Side-chain swaps in a nanobody directed at Immunity protein 51

The target was Immunity protein 51 from Actinomycetes: MDGVEVAEIAPGEYSLSLAAGTTDVDDVISELGHEPNGYFWEGIVELLVRSEAPTLEGRFSSDPEAGAFYATSTDRNALDDLAVLLHAVAADGHRLRRLVKFAEANGFEFDD

The starting binder was a nanobody (VHH): EVQLVESGGGLVQAGGSLRLSCVASGISISDDVFAWYRQPPGNERDWVATIVYRHALYADSVKGRFTVSRDNAKNTLYLQMNSLEPEDTATYYCWDIDEIIWGQGTLVTVSS

Here is the predicted structure of the unmutated complex.
């Protein structure tokens, strides 16, 4: 899925972007009672870092918006790693559903 | 029904190598997200590595020494551990994140 992109936005500075509302899993997000916006995807990113990729902690800054999620860093490799993880969720409704249900069972609240 | 069985652990001298295997049955591992965790004696489980498709992420303490891979034809996940240190002593577990199942673990003891 080409919904998650990493681009150089200034010399040595990179941005990861995901356009919310354009993923294969938007209907699953809505079915689960959430909004497919950048704030929801920020929550997904927080969960992925905590549970699947702790090595990414502190290596990028999040900048969610209503229409998109953004992350910025001077560390391209961190954003490339995050992009792979995020795409795996955005392309698979079963993976998204399990992550959201796990998060809710553990008291995580999405800011969507 | 669905099982993960780790093997390949044992006693090894510092500086040595081991390859751990995690054989899946009852599922295909082709697209699942897998992780390796380890539990040092008397401590909590620590994240070691995650594999998503062909992409892998590693804890800083093992980066450059450990390599995770998967062989879809054998339905097996591998962890190649080189340059082992006494601090790598732990029970190693594979974890299928998508199915939410753990293997039974395999003990690695690294002696100085």
């Amino acid at each position: 899925m080409d919904g998650v992109e990493v681009a150089e936005i200034a010399p040595g500075e990179y941005s990861l972007s995901l356009a919310a509302g354009t993923t294969d899993v938007d209907d699953v997000i809505s079915e689960l009672g959430h909004e497919p916006n950048g704030y929801f995807w920020e929550g997904i990113v927080e969960l992925l870092v905590r549970s699947e990729a702790p090595t990414l902690e502190g290596r990028f800054s999040s900048d969610p918006e209503a229409g998109a999620f953004y992350a910025t860093s001077t560390d391209r490799n961190a954003l490339d790693d995050l992009a792979v993880l995020l795409h795996a969720v955005a392309a698979d409704g079963h993976r998204l559903r399990r992550l959201v249900k796990f998060a809710e069972a553990n008291g995580f609240e999405f800011d969507d | 029904e669905v099982q993960l069985v780790e093997s390949g652990g044992g006693l090894v001298q510092a500086g040595g190598s081991l390859r751990l295997s995690c054989v899946a049955s009852g599922i295909s591992i082709s697209d699942d997200v897998f992780a390796w965790y380890r539990q040092p004696p008397g401590n909590e489980r620590d994240w070691v590595a995650t594999i998503v498709y062909r992409h892998a992420l590693y804890a800083d303490s093992v980066k450059g020494r450990f390599t995770v891979s998967r062989d879809n034809a054998k339905n097996t996940l591998y962890l190649q551990m080189n340059s082992l240190e006494p601090e790598d002593t732990a029970t190693y577990y594979c974890w299928d994140i998508d199915e939410i199942i753990w293997g039974q673990g395999t003990l690695v003891t690294v002696s100085s």

The site was largely helical. In the starting model, binder Tyr37 hydrogen-bonded to the backbone of target Ser51, and binder Trp47 and Thr50 to that of target Glu52. CDR2 lay against target Asp81 and Val84, while CDR3 reached target Arg95 and Arg98. Numbering is sequential along each chain and follows no antibody scheme.

All structures and binding effects were computed rather than measured. Each mutant was built from, and compared with, the best design so far, termed the baseline.

The first mutant was D98T+I100D. Asp98 formed a salt bridge with target Arg95 and a backbone hydrogen bond to target Arg98, while Ile100 had no stable contact. The swaps left a weaker predicted binder. It could not be placed reliably, and neither swap could be singled out.

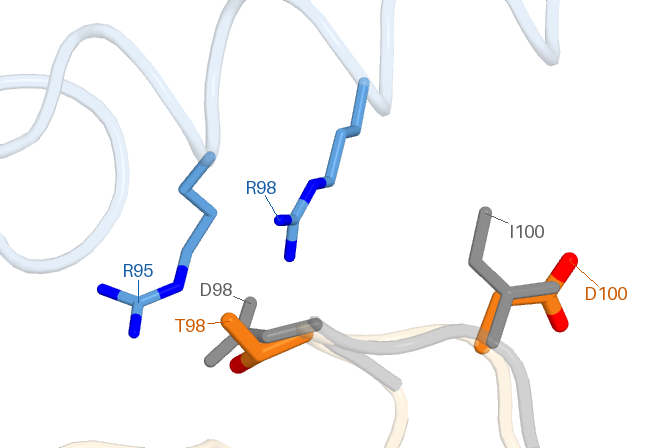
D98T+I100D near target Arg95 and Arg98, with old side chains gray, new ones orange and target residues blue. Throughout, dashed lines are the polar contacts of just the one model drawn; the text counts only contacts that most of the models share.

Y53H replaced a CDR2 tyrosine that grazed target Ala88 and Arg95. It greatly hindered predicted binding and gave no dependable pose, a loss that such faint contacts did not explain.

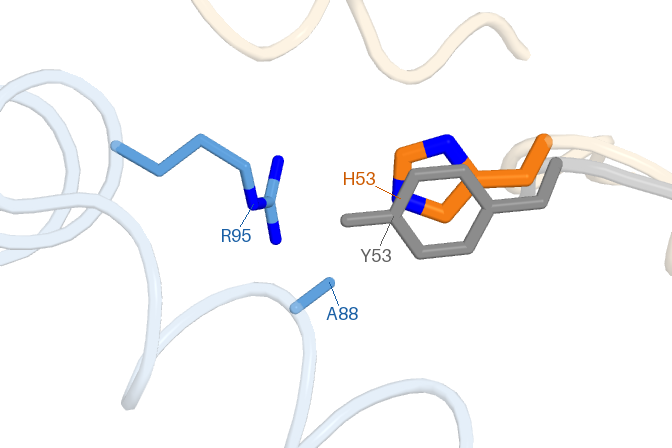
Y53H near target Ala88 and Arg95.

T50Y enlarged the threonine bonded to the backbone of target Glu52. Modelled binding deteriorated, and the pose became uncertain. The ring probably could not reproduce threonine's short-reach hydrogen bond.

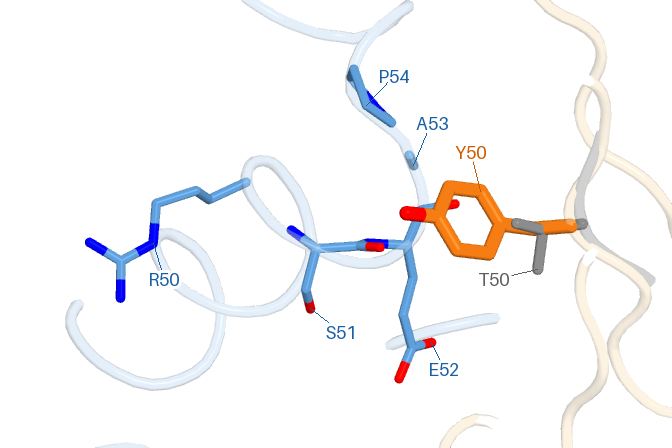
T50Y beside target Ser51, Glu52 and Ala53.

Y53G removed the ring lying near target Ala88 and Arg95. The mutant was predicted to be a weaker binder, without a settled pose. Glycine may have loosened CDR2 in this sequence background.

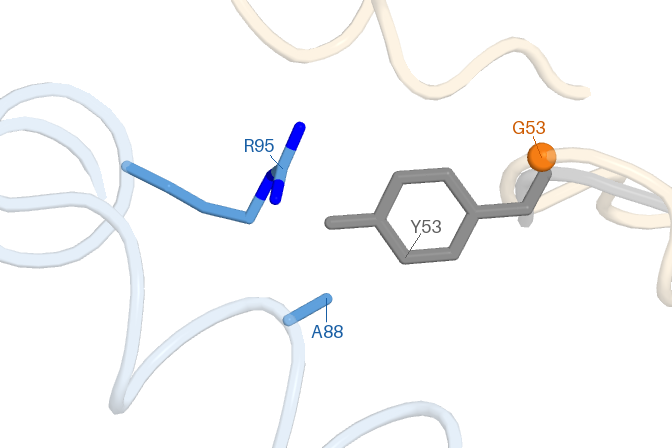
Y53G near target Ala88 and Arg95.

V33P altered the CDR1 valine resting against target Arg95. It severely hindered computed binding. No reliable complex emerged, perhaps because proline constrains the backbone and lacks an amide hydrogen.

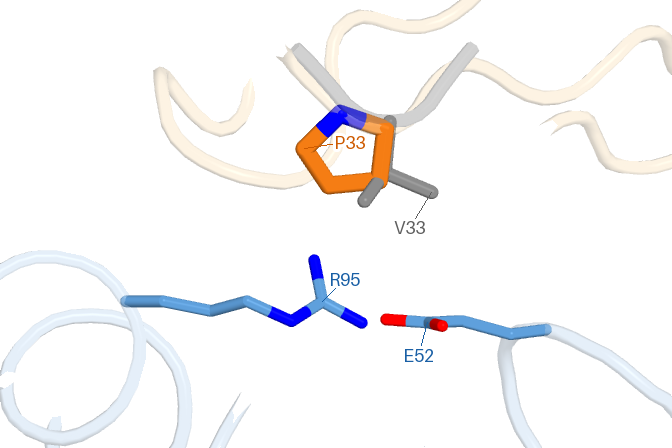
V33P with target Glu52 and Arg95.

S28T+Y53L changed a serine without a regular partner and the tyrosine skimming target Ala88 and Arg95. Predicted binding deteriorated. The placement was uncertain, and the contacts offered no clear cause.

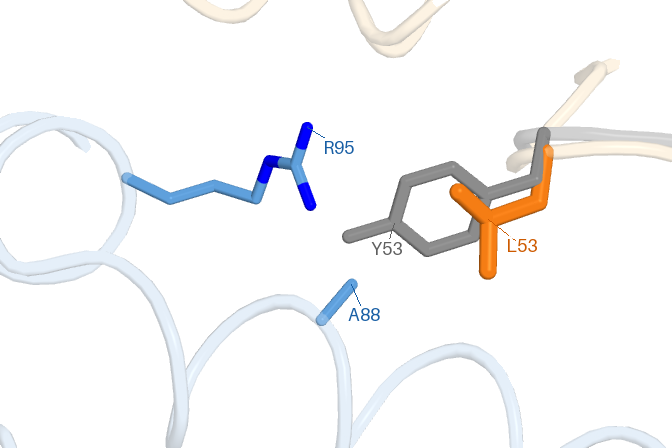
Y53L near target Ala88 and Arg95.

R54T+I97T replaced an arginine with no lasting contact and an isoleucine packed against target Glu52. The pair gave a stronger predicted binder and became the baseline. Thr54 remained free, Thr97 kept the packing, and binder Ile100 now met target Phe102. A smaller, polar neighbour may have suited the glutamate, although neither swap was tested alone.

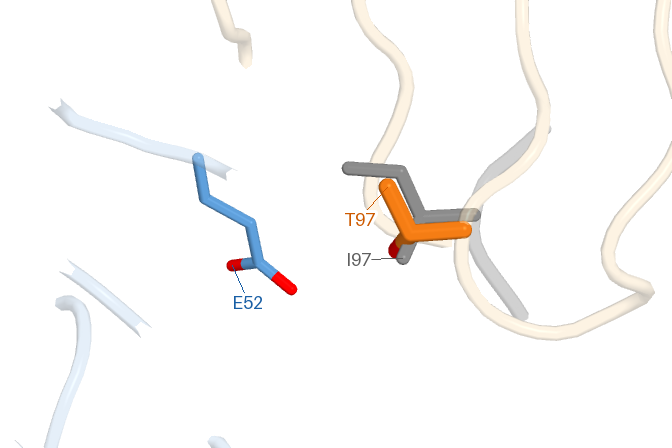
I97T beside target Glu52.

V33L+T50I+Y53F changed residues that touched target Arg95, Glu52 and Ala88, respectively. Together they strongly hindered modelled binding and left no trustworthy pose. Loss of the hydrogen-bonding hydroxyl of binder Thr50 was one plausible contributor.

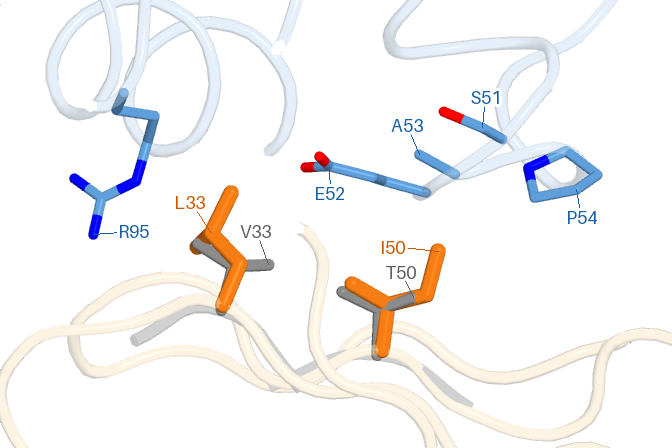
V33L+T50I with target Glu52, Ala53 and Arg95.

L57P+D98G replaced the leucine lying against target Ala53, Thr55, Leu56 and Asp81, and the aspartate paired with target Arg95. Predicted binding deteriorated sharply, with no defined interface. Both swaps could have disturbed backbone shape as well as removing contacts.

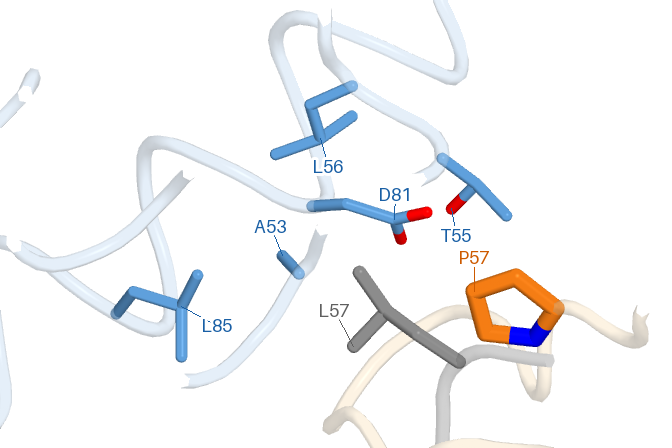
L57P among target Ala53, Thr55, Leu56 and Asp81.

Y58L+D98L+E99R altered a tyrosine with a backbone hydrogen bond to target Thr55, and the acids paired with target Arg95 and Arg98. The result was a much weaker predicted binder of uncertain orientation. Placing an arginine beside the target's arginines may have added repulsion.

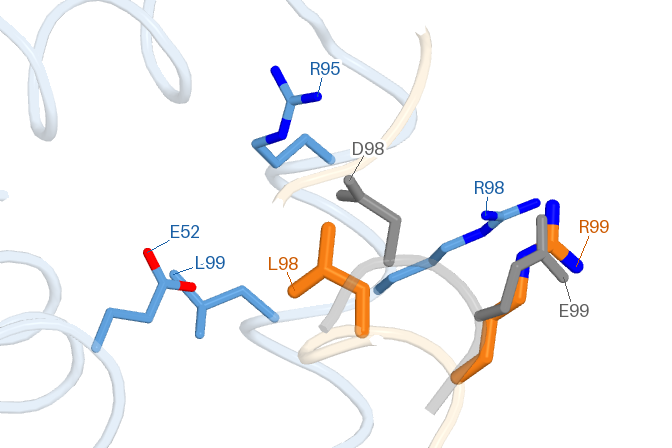
D98L+E99R near target Arg95 and Arg98.

Y53F+T97N+E99N changed the residues packed against target Ala88 and Glu52, and the glutamate bridged to target Arg98. This greatly hindered computed binding. No secure pose remained; lost charge pairing or a poor asparagine fit could have contributed.

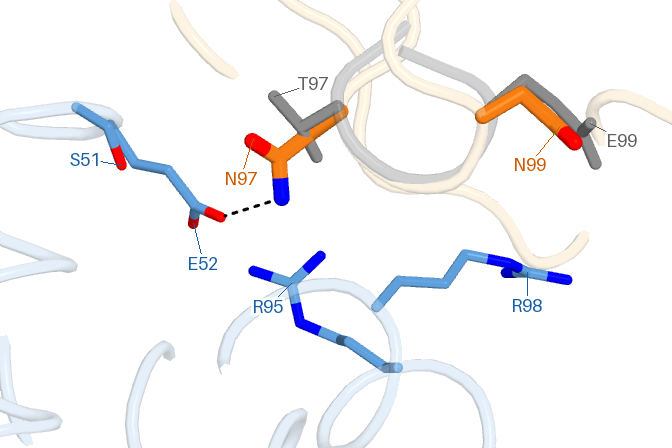
T97N+E99N with target Glu52, Arg95 and Arg98.

D98T alone revisited the aspartate bridged to target Arg95. Predicted binding improved greatly, and the swap was carried forward. Thr98 both hydrogen-bonded to that arginine and packed against it. Binder Thr97 gained a hydrogen bond to target Glu52, binder His55 packed against target Asp81, and binder Glu99 traded its salt bridge for a hydrogen bond to target His94. A compact, neutral residue apparently let CDR3 settle more favorably.

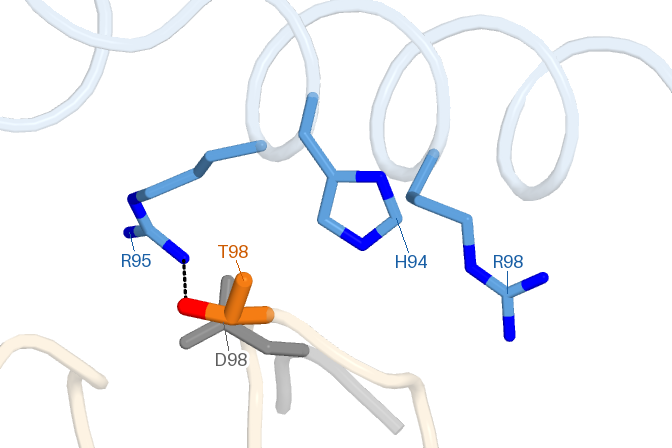
D98T with target His94, Arg95 and Arg98.

Y53G+L57I replaced the tyrosine, now against target Val84 and Ala88, and the leucine touching target Ala53, Thr55, Leu56 and Asp81. The mutant was a stronger binder in the model and became the baseline. Gly53 had no stable contact, while Ile57 met target Ala53, Asp81 and Leu85. Binder Trp47, Asp60 and Glu99 gained contacts with target Ala53, Thr55 and His94, respectively, though binder His55 lost its packing against target Asp81. Since Y53G alone had been unfavorable, isoleucine's fit or the changed background probably made the difference.

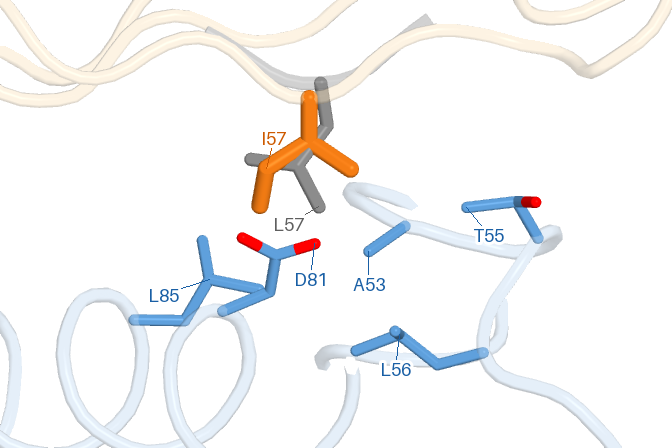
L57I among target Ala53, Asp81 and Leu85.

V33T+T98D changed two residues packed against target Arg95, the second also hydrogen-bonded to it. The pair severely hindered predicted binding. Thr33 only brushed target Glu52 and Arg95. Asp98 regained its salt bridge but lay near target Asp92, and CDR3 lost its hydrogen bonds to target Glu52 and His94. Repulsion between the aspartates would fit the earlier gain from D98T, although V33T may also have cost packing.

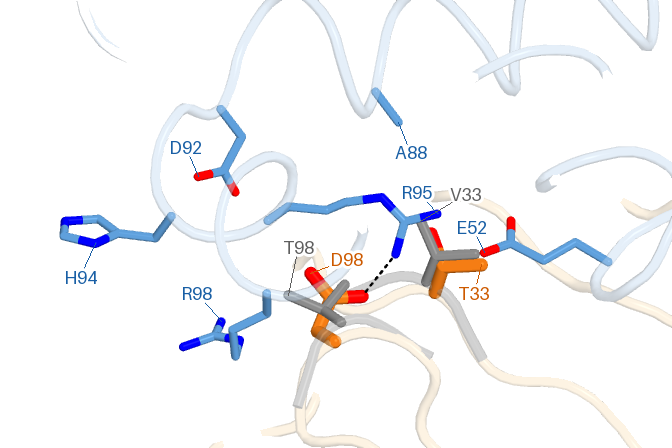
V33T+T98D with target Asp92, His94 and Arg95.

F34L+Y58V+I100D replaced a phenylalanine without persistent target contact, a tyrosine grazing target Thr55, and an isoleucine against target Arg98 and Phe102. Computed binding improved, and all three swaps were kept. Leu34 stayed off the target, Val58 still grazed target Thr55, and Asp100 only skimmed target Arg98. These contacts did not explain the gain. Notably, the baseline now held D98T and I100D, which had been unfavorable together in the starting sequence.

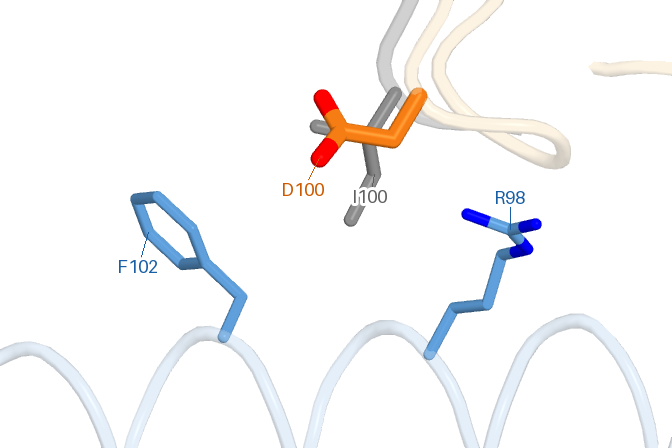
I100D near target Arg98 and Phe102.

T50Y+I57V+T98S altered the threonine bonded to target Glu52, the isoleucine against target Ala53, Asp81 and Leu85, and the threonine against target Arg95. It left a far weaker predicted binder with no reliable placement. Crowding at position 50 and reduced packing at the other two were both plausible.

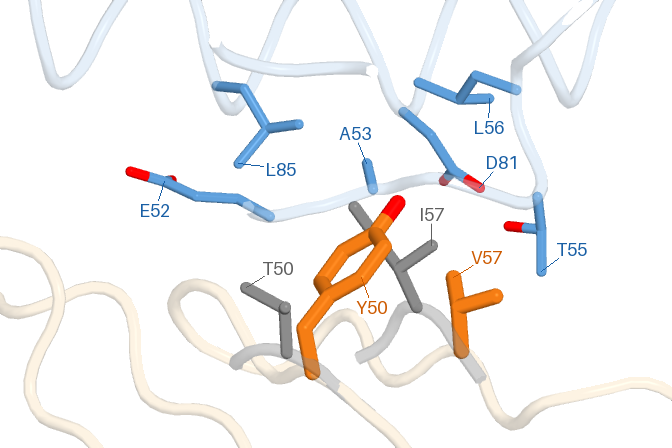
T50Y+I57V with target Glu52, Ala53, Asp81 and Leu85.

T50V+I57N again changed the residues contacting target Glu52 and the patch around target Leu85. It greatly hindered modelled binding, and the pose was unresolved. Valine lacks threonine's hydroxyl and asparagine is poorly suited to nonpolar packing, so either could have been responsible.

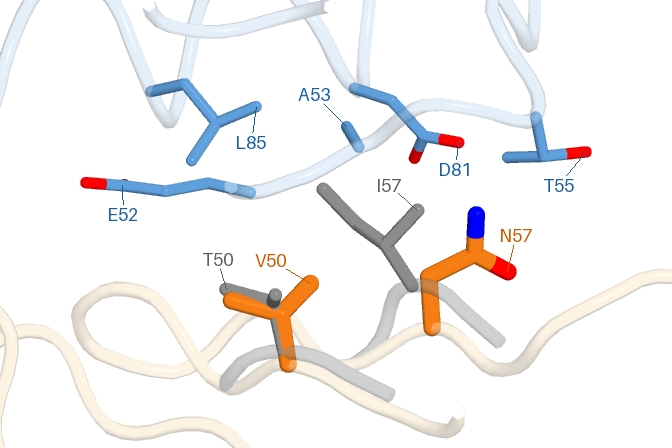
T50V+I57N with target Glu52, Ala53, Asp81 and Leu85.

T97V replaced a threonine that now hydrogen-bonded to target Glu52 and Arg95 and packed against the former. Predicted binding deteriorated. Val97 kept the packing but made neither bond, and binder Thr50 and Thr98 lost their packing against target Glu52 and Arg95, respectively. Because valine has nearly threonine's shape, the hydroxyl was probably what mattered.

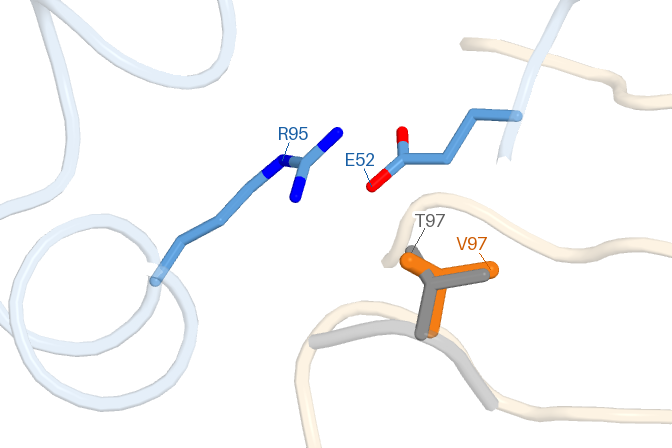
T97V with target Glu52 and Arg95.

The best design carried F34L+Y53G+R54T+L57I+Y58V+I97T+D98T+I100D. Its interface was modelled with confidence, and it was predicted to bind far better than the starting nanobody.

Its sequence was: EVQLVESGGGLVQAGGSLRLSCVASGISISDDVLAWYRQPPGNERDWVATIVGTHAIVADSVKGRFTVSRDNAKNTLYLQMNSLEPEDTATYYCWDTTEDIWGQGTLVTVSS

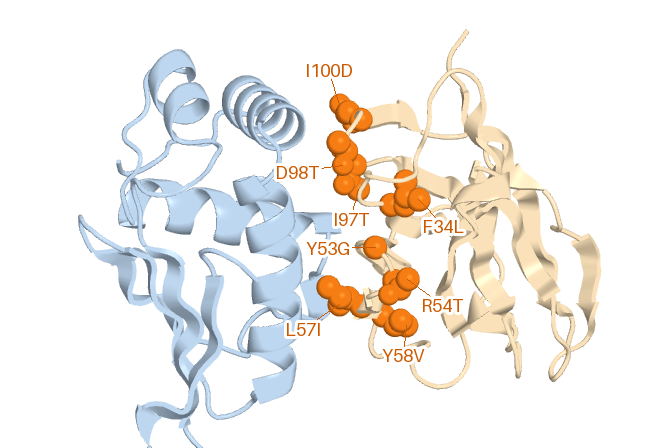
The final complex, with the target pale blue, the binder pale orange and side chains that differ from the start as orange spheres.

Overall, the predictions favored small hydroxyl-bearing residues around target Glu52 and Arg95: binder Thr50 bonding to the glutamate's backbone, Thr97 bonding to both residues, and a neutral Thr98 lying against the arginine. They favored branched nonpolar side chains at binder Val33, also against target Arg95, and Ile57, against target Ala53 and Leu85, with binder Glu99 reaching target His94 and Arg98. The evidence for positions 57 and 99 came only from combined swaps. Binder Tyr37, Trp47, Val52, His55, Asp60 and Trp95 completed the interface but were never varied.

The predictions disfavored mutants with proline at binder position 33 or 57, any tested replacement of Thr50 or Glu99, or loss of the hydroxyl at 97. They also preferred threonine to aspartate at 98, where a salt bridge came with a nearby like charge. Swaps at 53 and 100 fared differently in different backgrounds, so they were best judged together with their neighbours.